# Fitting a nanobody to a phage tail assembly chaperone

A surface that mixes hydrocarbon with polar groups poses a chemical problem: a binder must cover the greasy parts without leaving buried polar atoms short of partners. The site on this phage tail assembly chaperone from Thalassolituus is such a surface, with aliphatic and aromatic side chains lying among histidines, a serine and a glutamate. The binder is a 118-residue nanobody. All structures and outcomes here are model predictions, untested by experiment.

Target sequence: MNALCKNPKYNANGSIDVDVNHPIHGWIPFTASPTDTESHGLLIYQAAVSGAYGDVAPYIKSQEEIMSEVLAERDRRVYSIDQVAMNPIRWGALTDEEKAAMSEARDSLLAIEQQAGFPENIIWPDMPVNI

Starting nanobody: QVQLVESGGGLVQAGGSLRLSCAASRSISSFLSIGWYRQAPGKQRELVADIINRDKTGYADSVKGRFTIARDNAKNTAYLQMNSLKPEDTAVYYCNAVFPGPYGENLWGQGTQVTVSS

Numbering is sequential along each chain and follows no antibody scheme. At the start, binder CDR1 hydrogen-bonds to target S39 and H40, CDR2 meets target H25, F30 and the D36 to E38 loop, and CDR3 reaches from target P23 to the helix bearing L43 and the N-terminus. Every substitution is in the binder. Each variant is built on and compared with the reference, the best design so far.

## 1. N53F+N106M

The N53F+N106M variant is predicted to gain affinity. In CDR2, binder N53 lies against target F30 and hydrogen-bonds to target H40. Phenylalanine gives up that bond but packs against V20, I28, F30 and H40 of the target, a largely nonpolar patch suited to an aromatic ring. In CDR3, M106 keeps the asparagine's contact with target P23 and adds I24.

Wider hydrophobic contact plausibly outweighs the lost bond and some lost packing on target L43, although the credit cannot be divided between the substitutions. Both enter the reference.

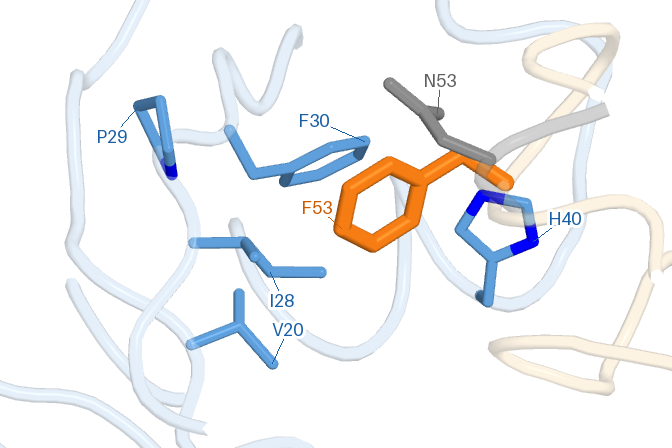
N53F beside target V20, I28, P29, F30 and H40, with the old side chain gray, the new one orange and target residues blue. In every panel, a dashed line is a polar contact in that particular model; the text counts only contacts that most of the models share.

## 2. S30F

Under S30F, the predicted affinity moves upward. The serine, in CDR1, only grazes target S39 and H40, whereas phenylalanine packs against target S39 and L43. The ring probably helps by covering helix surface that serine is too short to reach. This variant becomes the reference.

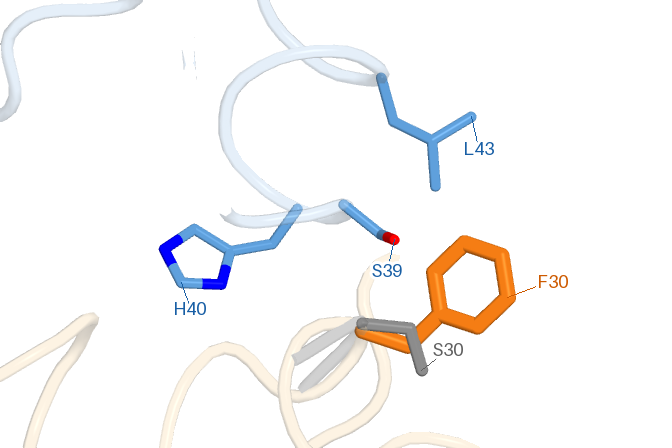
S30F beside target S39, H40 and L43.

## 3. Y103N

Under Y103N, computed affinity for the target goes up. The CDR3 tyrosine rests on target N2, while asparagine makes no lasting contact. Binder P102 now packs on target A3, but packing fades between binder F30 and target S39, binder S33 and target H22, and binder Y37 and target I24.

These contacts do not readily explain the gain; perhaps the smaller residue lets the loop settle more easily. Y103N is carried forward.

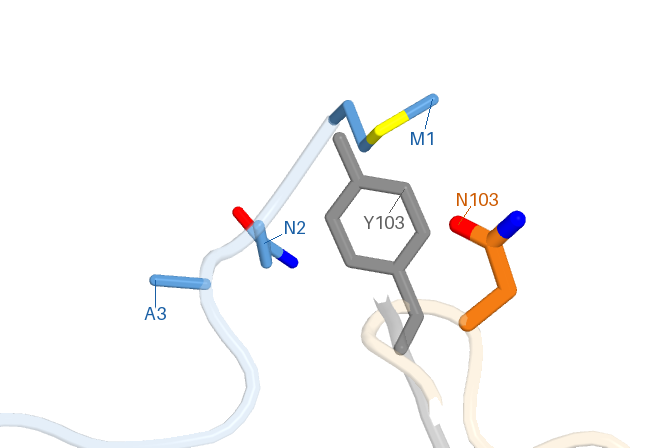
Y103N beside target M1, N2 and A3.

## 4. I52Y

With I52Y, the binder's modelled hold on the target loosens. The CDR2 isoleucine packs against target H25 and I28, but tyrosine keeps only H25. Its neighbour, binder F53, trades target H40 for H22. The bulky ring apparently fits less well than a compact, branched chain and disturbs the adjacent packing. The reference keeps I52.

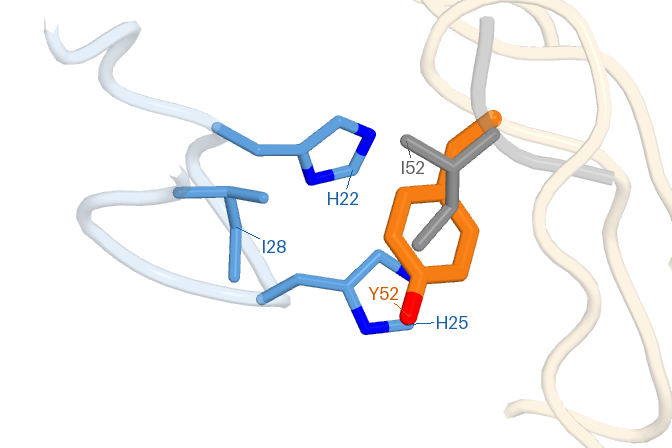
I52Y beside target H22, H25 and I28.

## 5. I52T+F53R

Relative to the reference, I52T+F53R is predicted to reduce binding sharply. The model cannot place this variant reliably, so its contacts are unknown. Threonine offers less hydrocarbon to target H25 and I28, and arginine brings a charge to the position facing target V20, I28 and F30. Either could spoil the nonpolar packing, and neither is kept.

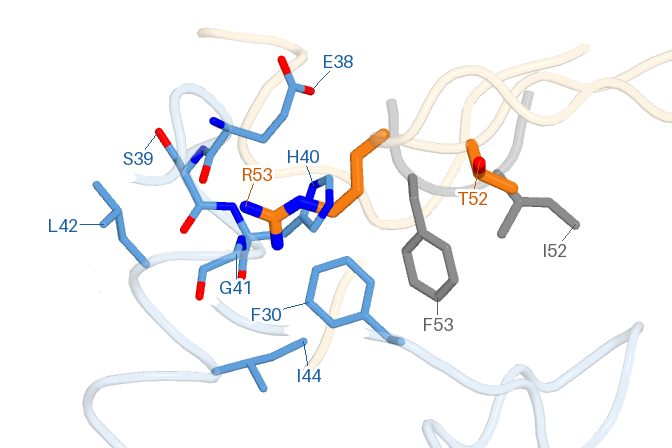
I52T+F53R laid onto the earlier design's pose, with target F30, E38, S39, H40, G41, L42 and I44.

## 6. F30P

The F30P variant is predicted to lose much of its affinity. In the present reference, binder F30 only brushes target S39, H40 and L43; proline brushes the first two and misses L43. Next door, binder S29 gains a hydrogen bond to target E38 but loses its packing there and its backbone bond to target S39. Proline lacks an amide hydrogen and restricts the backbone, so it probably distorts this part of CDR1. The reference stands.

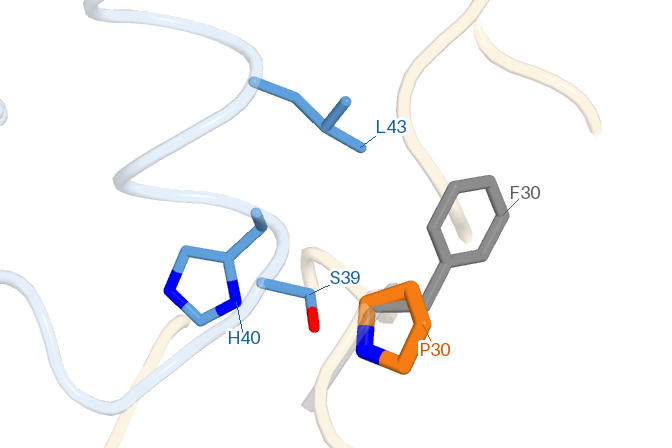
F30P beside target S39, H40 and L43.

## 7. I52M+P100R

Under I52M+P100R, the computed affinity moves steeply downward, and no dependable binding geometry emerges. Methionine replaces the branched chain against target H25 and I28 with a flexible one. In CDR3, arginine replaces a proline lying lightly against target L4, H40 and L43, an uninviting setting for a large cation. The responsibility cannot be apportioned, and both are discarded.

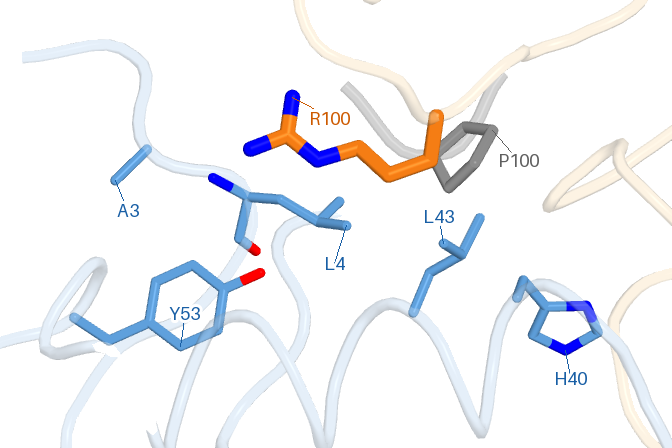
P100R beside target A3, L4, H40, L43 and Y53.

## 8. F30S+F31S

Under F30S+F31S, predicted affinity goes down markedly. Binder S30 no longer reaches target L43, and binder S29 loses a hydrogen bond to the backbone of target S39. Position 31 keeps its bond to target H40, which uses the binder's backbone.

The first substitution undoes the gain of variant 2. The ring of F31 may also support the shape of CDR1, though this pair cannot establish that. Both phenylalanines stay.

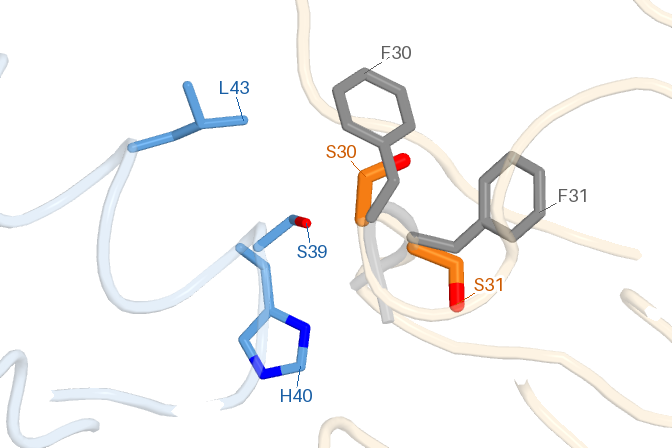
F30S+F31S beside target S39, H40 and L43.

## 9. I52F

With I52F, the predicted hold on the target loosens greatly. Like tyrosine, phenylalanine keeps target H25 and loses I28, and binder F53 again exchanges target H40 for H22. Binder L32 also leaves target V20 for H40. Since both rings fare poorly, shape is a likelier problem than tyrosine's hydroxyl, although the contacts do not clearly show why phenylalanine costs more. I52 is retained.

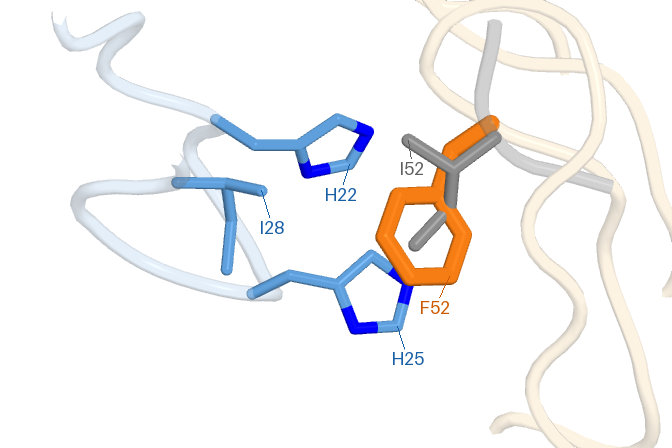
I52F beside target H22, H25 and I28.

## 10. F30H

Relative to the reference, F30H reduces computed binding. Histidine makes the same glancing contacts with target S39, H40 and L43, so the contacts alone do not explain the loss. A smaller, more polar ring may cover the leucine less favourably. The reference keeps phenylalanine.

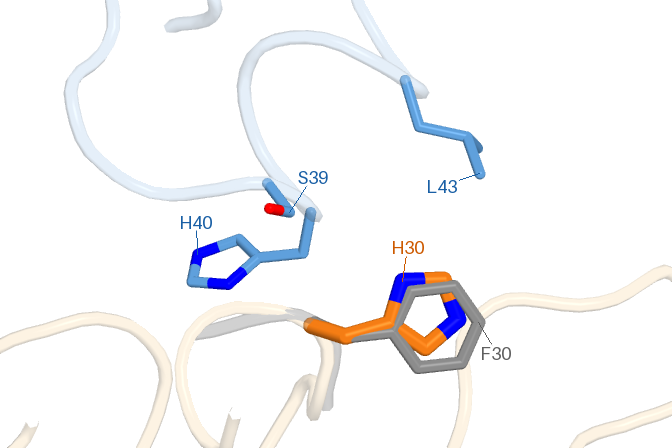
F30H beside target S39, H40 and L43.

## 11. F53Y

The F53Y variant suffers a large predicted loss of affinity and has no reliably modelled pose. The only addition is a hydroxyl on the ring that packs against target V20, I28, F30 and H40. That space may be too tight for it, or may bury it without a hydrogen-bond partner. A substitution that looks conservative can be drastic in a close-fitting site. F53 remains.

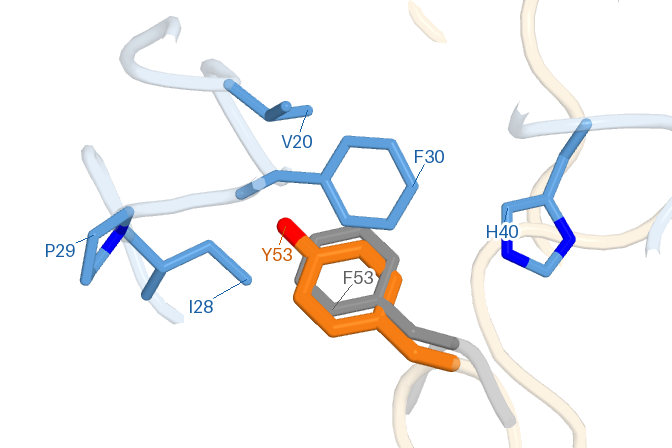
F53Y beside target V20, I28, P29, F30 and H40.

## 12. P102A

Under P102A, the predicted affinity hardly moves. Alanine packs against target A3 just as the CDR3 proline does, suggesting that this contact needs little side chain and does not depend on proline's rigidity. With no clear gain, the reference is unchanged.

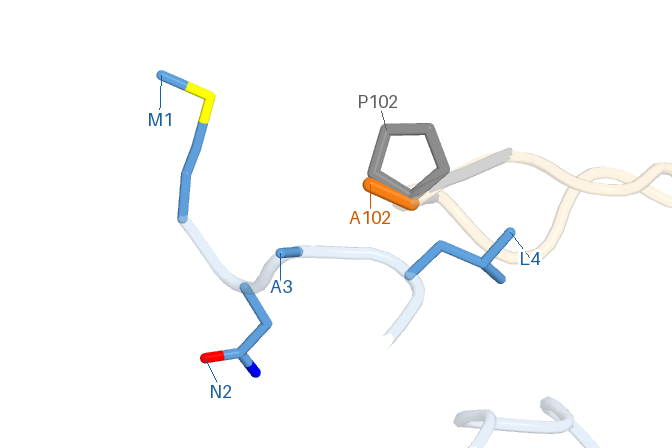
P102A beside target M1, N2, A3 and L4.

## 13. L32Y+F53G

Under L32Y+F53G, modelled affinity goes down steeply, and the binder's placement becomes uncertain. Binder L32 and F53 both pack on target V20 in the reference. Glycine removes the ring from that patch, while tyrosine adds bulk and a hydroxyl in CDR1. The new ring apparently cannot stand in for the lost one, though its own effect is unknown. Neither is adopted.

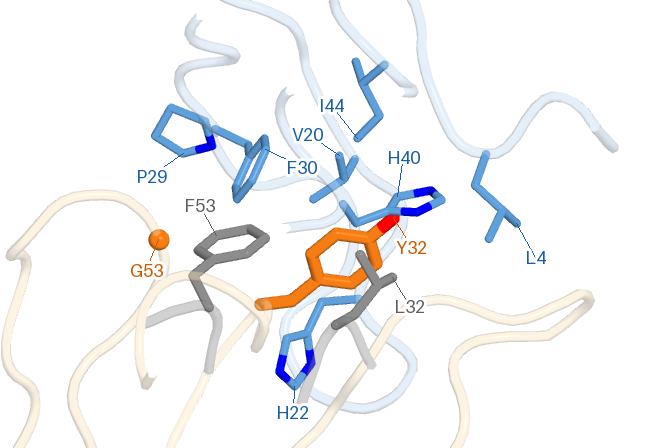
L32Y+F53G beside target L4, V20, H22, P29, F30, H40 and I44.

## 14. S29A+I52P

With S29A+I52P, the computed hold loosens severely, leaving no trustworthy pose. Binder S29 normally packs on target E38 and hydrogen-bonds to target S39 and H40 through its side chain and backbone. Alanine removes the hydroxyl, while proline at 52 constrains CDR2 and replaces the side chain against target H25 and I28. Either could account for the loss, and the reference stands.

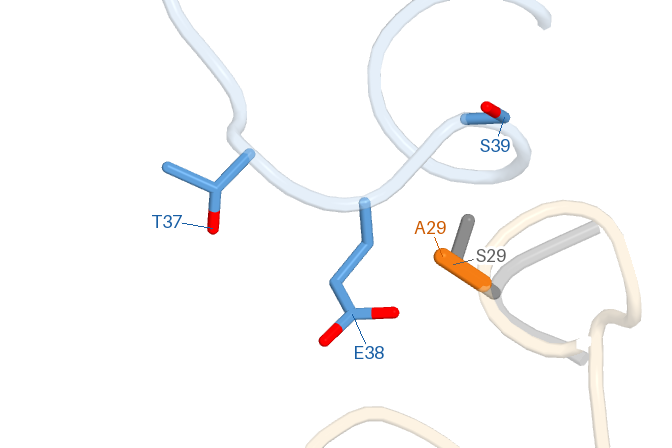
S29A beside target T37, E38 and S39.

## 15. S29E+P100I

Relative to the reference, S29E+P100I is predicted to reduce binding greatly. Glutamate keeps the backbone bonds to target H40 but loses every hydrogen bond to target S39, and it sets a negative charge beside target E38. Isoleucine packs more fully than proline on target L4, H40 and L43. The broken bonds and charge repulsion probably outweigh this added packing, though losing proline could also hurt. Neither is kept.

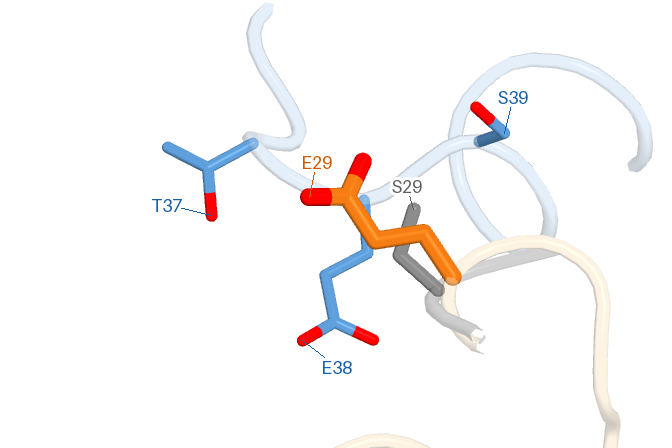
S29E beside target T37, E38 and S39.

## What the predictions favour

The best design overall is variant 3, which carries S30F+N53F+Y103N+N106M. It has a confidently modelled interface and is predicted to bind far better than the starting nanobody.

Final nanobody: QVQLVESGGGLVQAGGSLRLSCAASRSISFFLSIGWYRQAPGKQRELVADIIFRDKTGYADSVKGRFTIARDNAKNTAYLQMNSLKPEDTAVYYCNAVFPGPNGEMLWGQGTQVTVSS

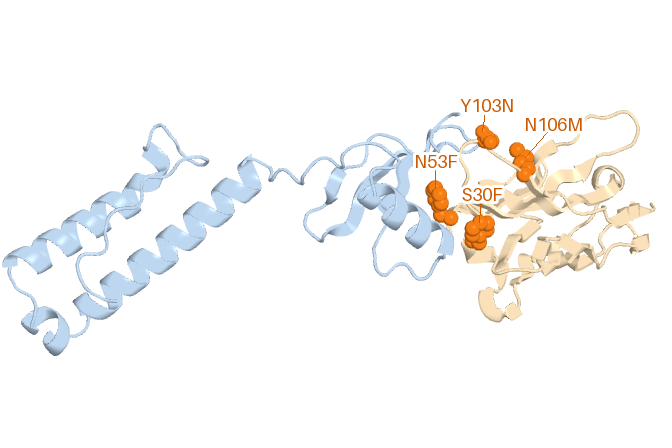
The final complex, with the target pale blue, the binder pale orange and side chains that differ from the start shown as orange spheres.

The predictions favour a closely fitted hydrophobic centre: binder F53 against target V20, I28, F30 and H40, flanked by a branched aliphatic I52 and by L32. Phenylalanine is also the best residue tried at binder position 30, near target L43. Methionine at 106 covers target P23 and I24, although it is never tested alone.

Polar contacts surround this packing. The small hydroxyl-bearing S29 and the CDR1 backbone engage target S39 and H40. Binder S33 and D50 hydrogen-bond to target H22 and H25, respectively, and framework R71 and N73 pair with target E38; these four are present throughout and never varied. Near the target's N-terminus, proline or alanine serves at binder position 102, and asparagine is preferred to tyrosine at 103.

The substitutions to avoid are aromatic rings at 52, tyrosine at 53, and proline or a polar residue at 30. Paired variants also warn, less conclusively, against charge or glycine at 53, arginine at 100, serine at 31 and replacement of S29.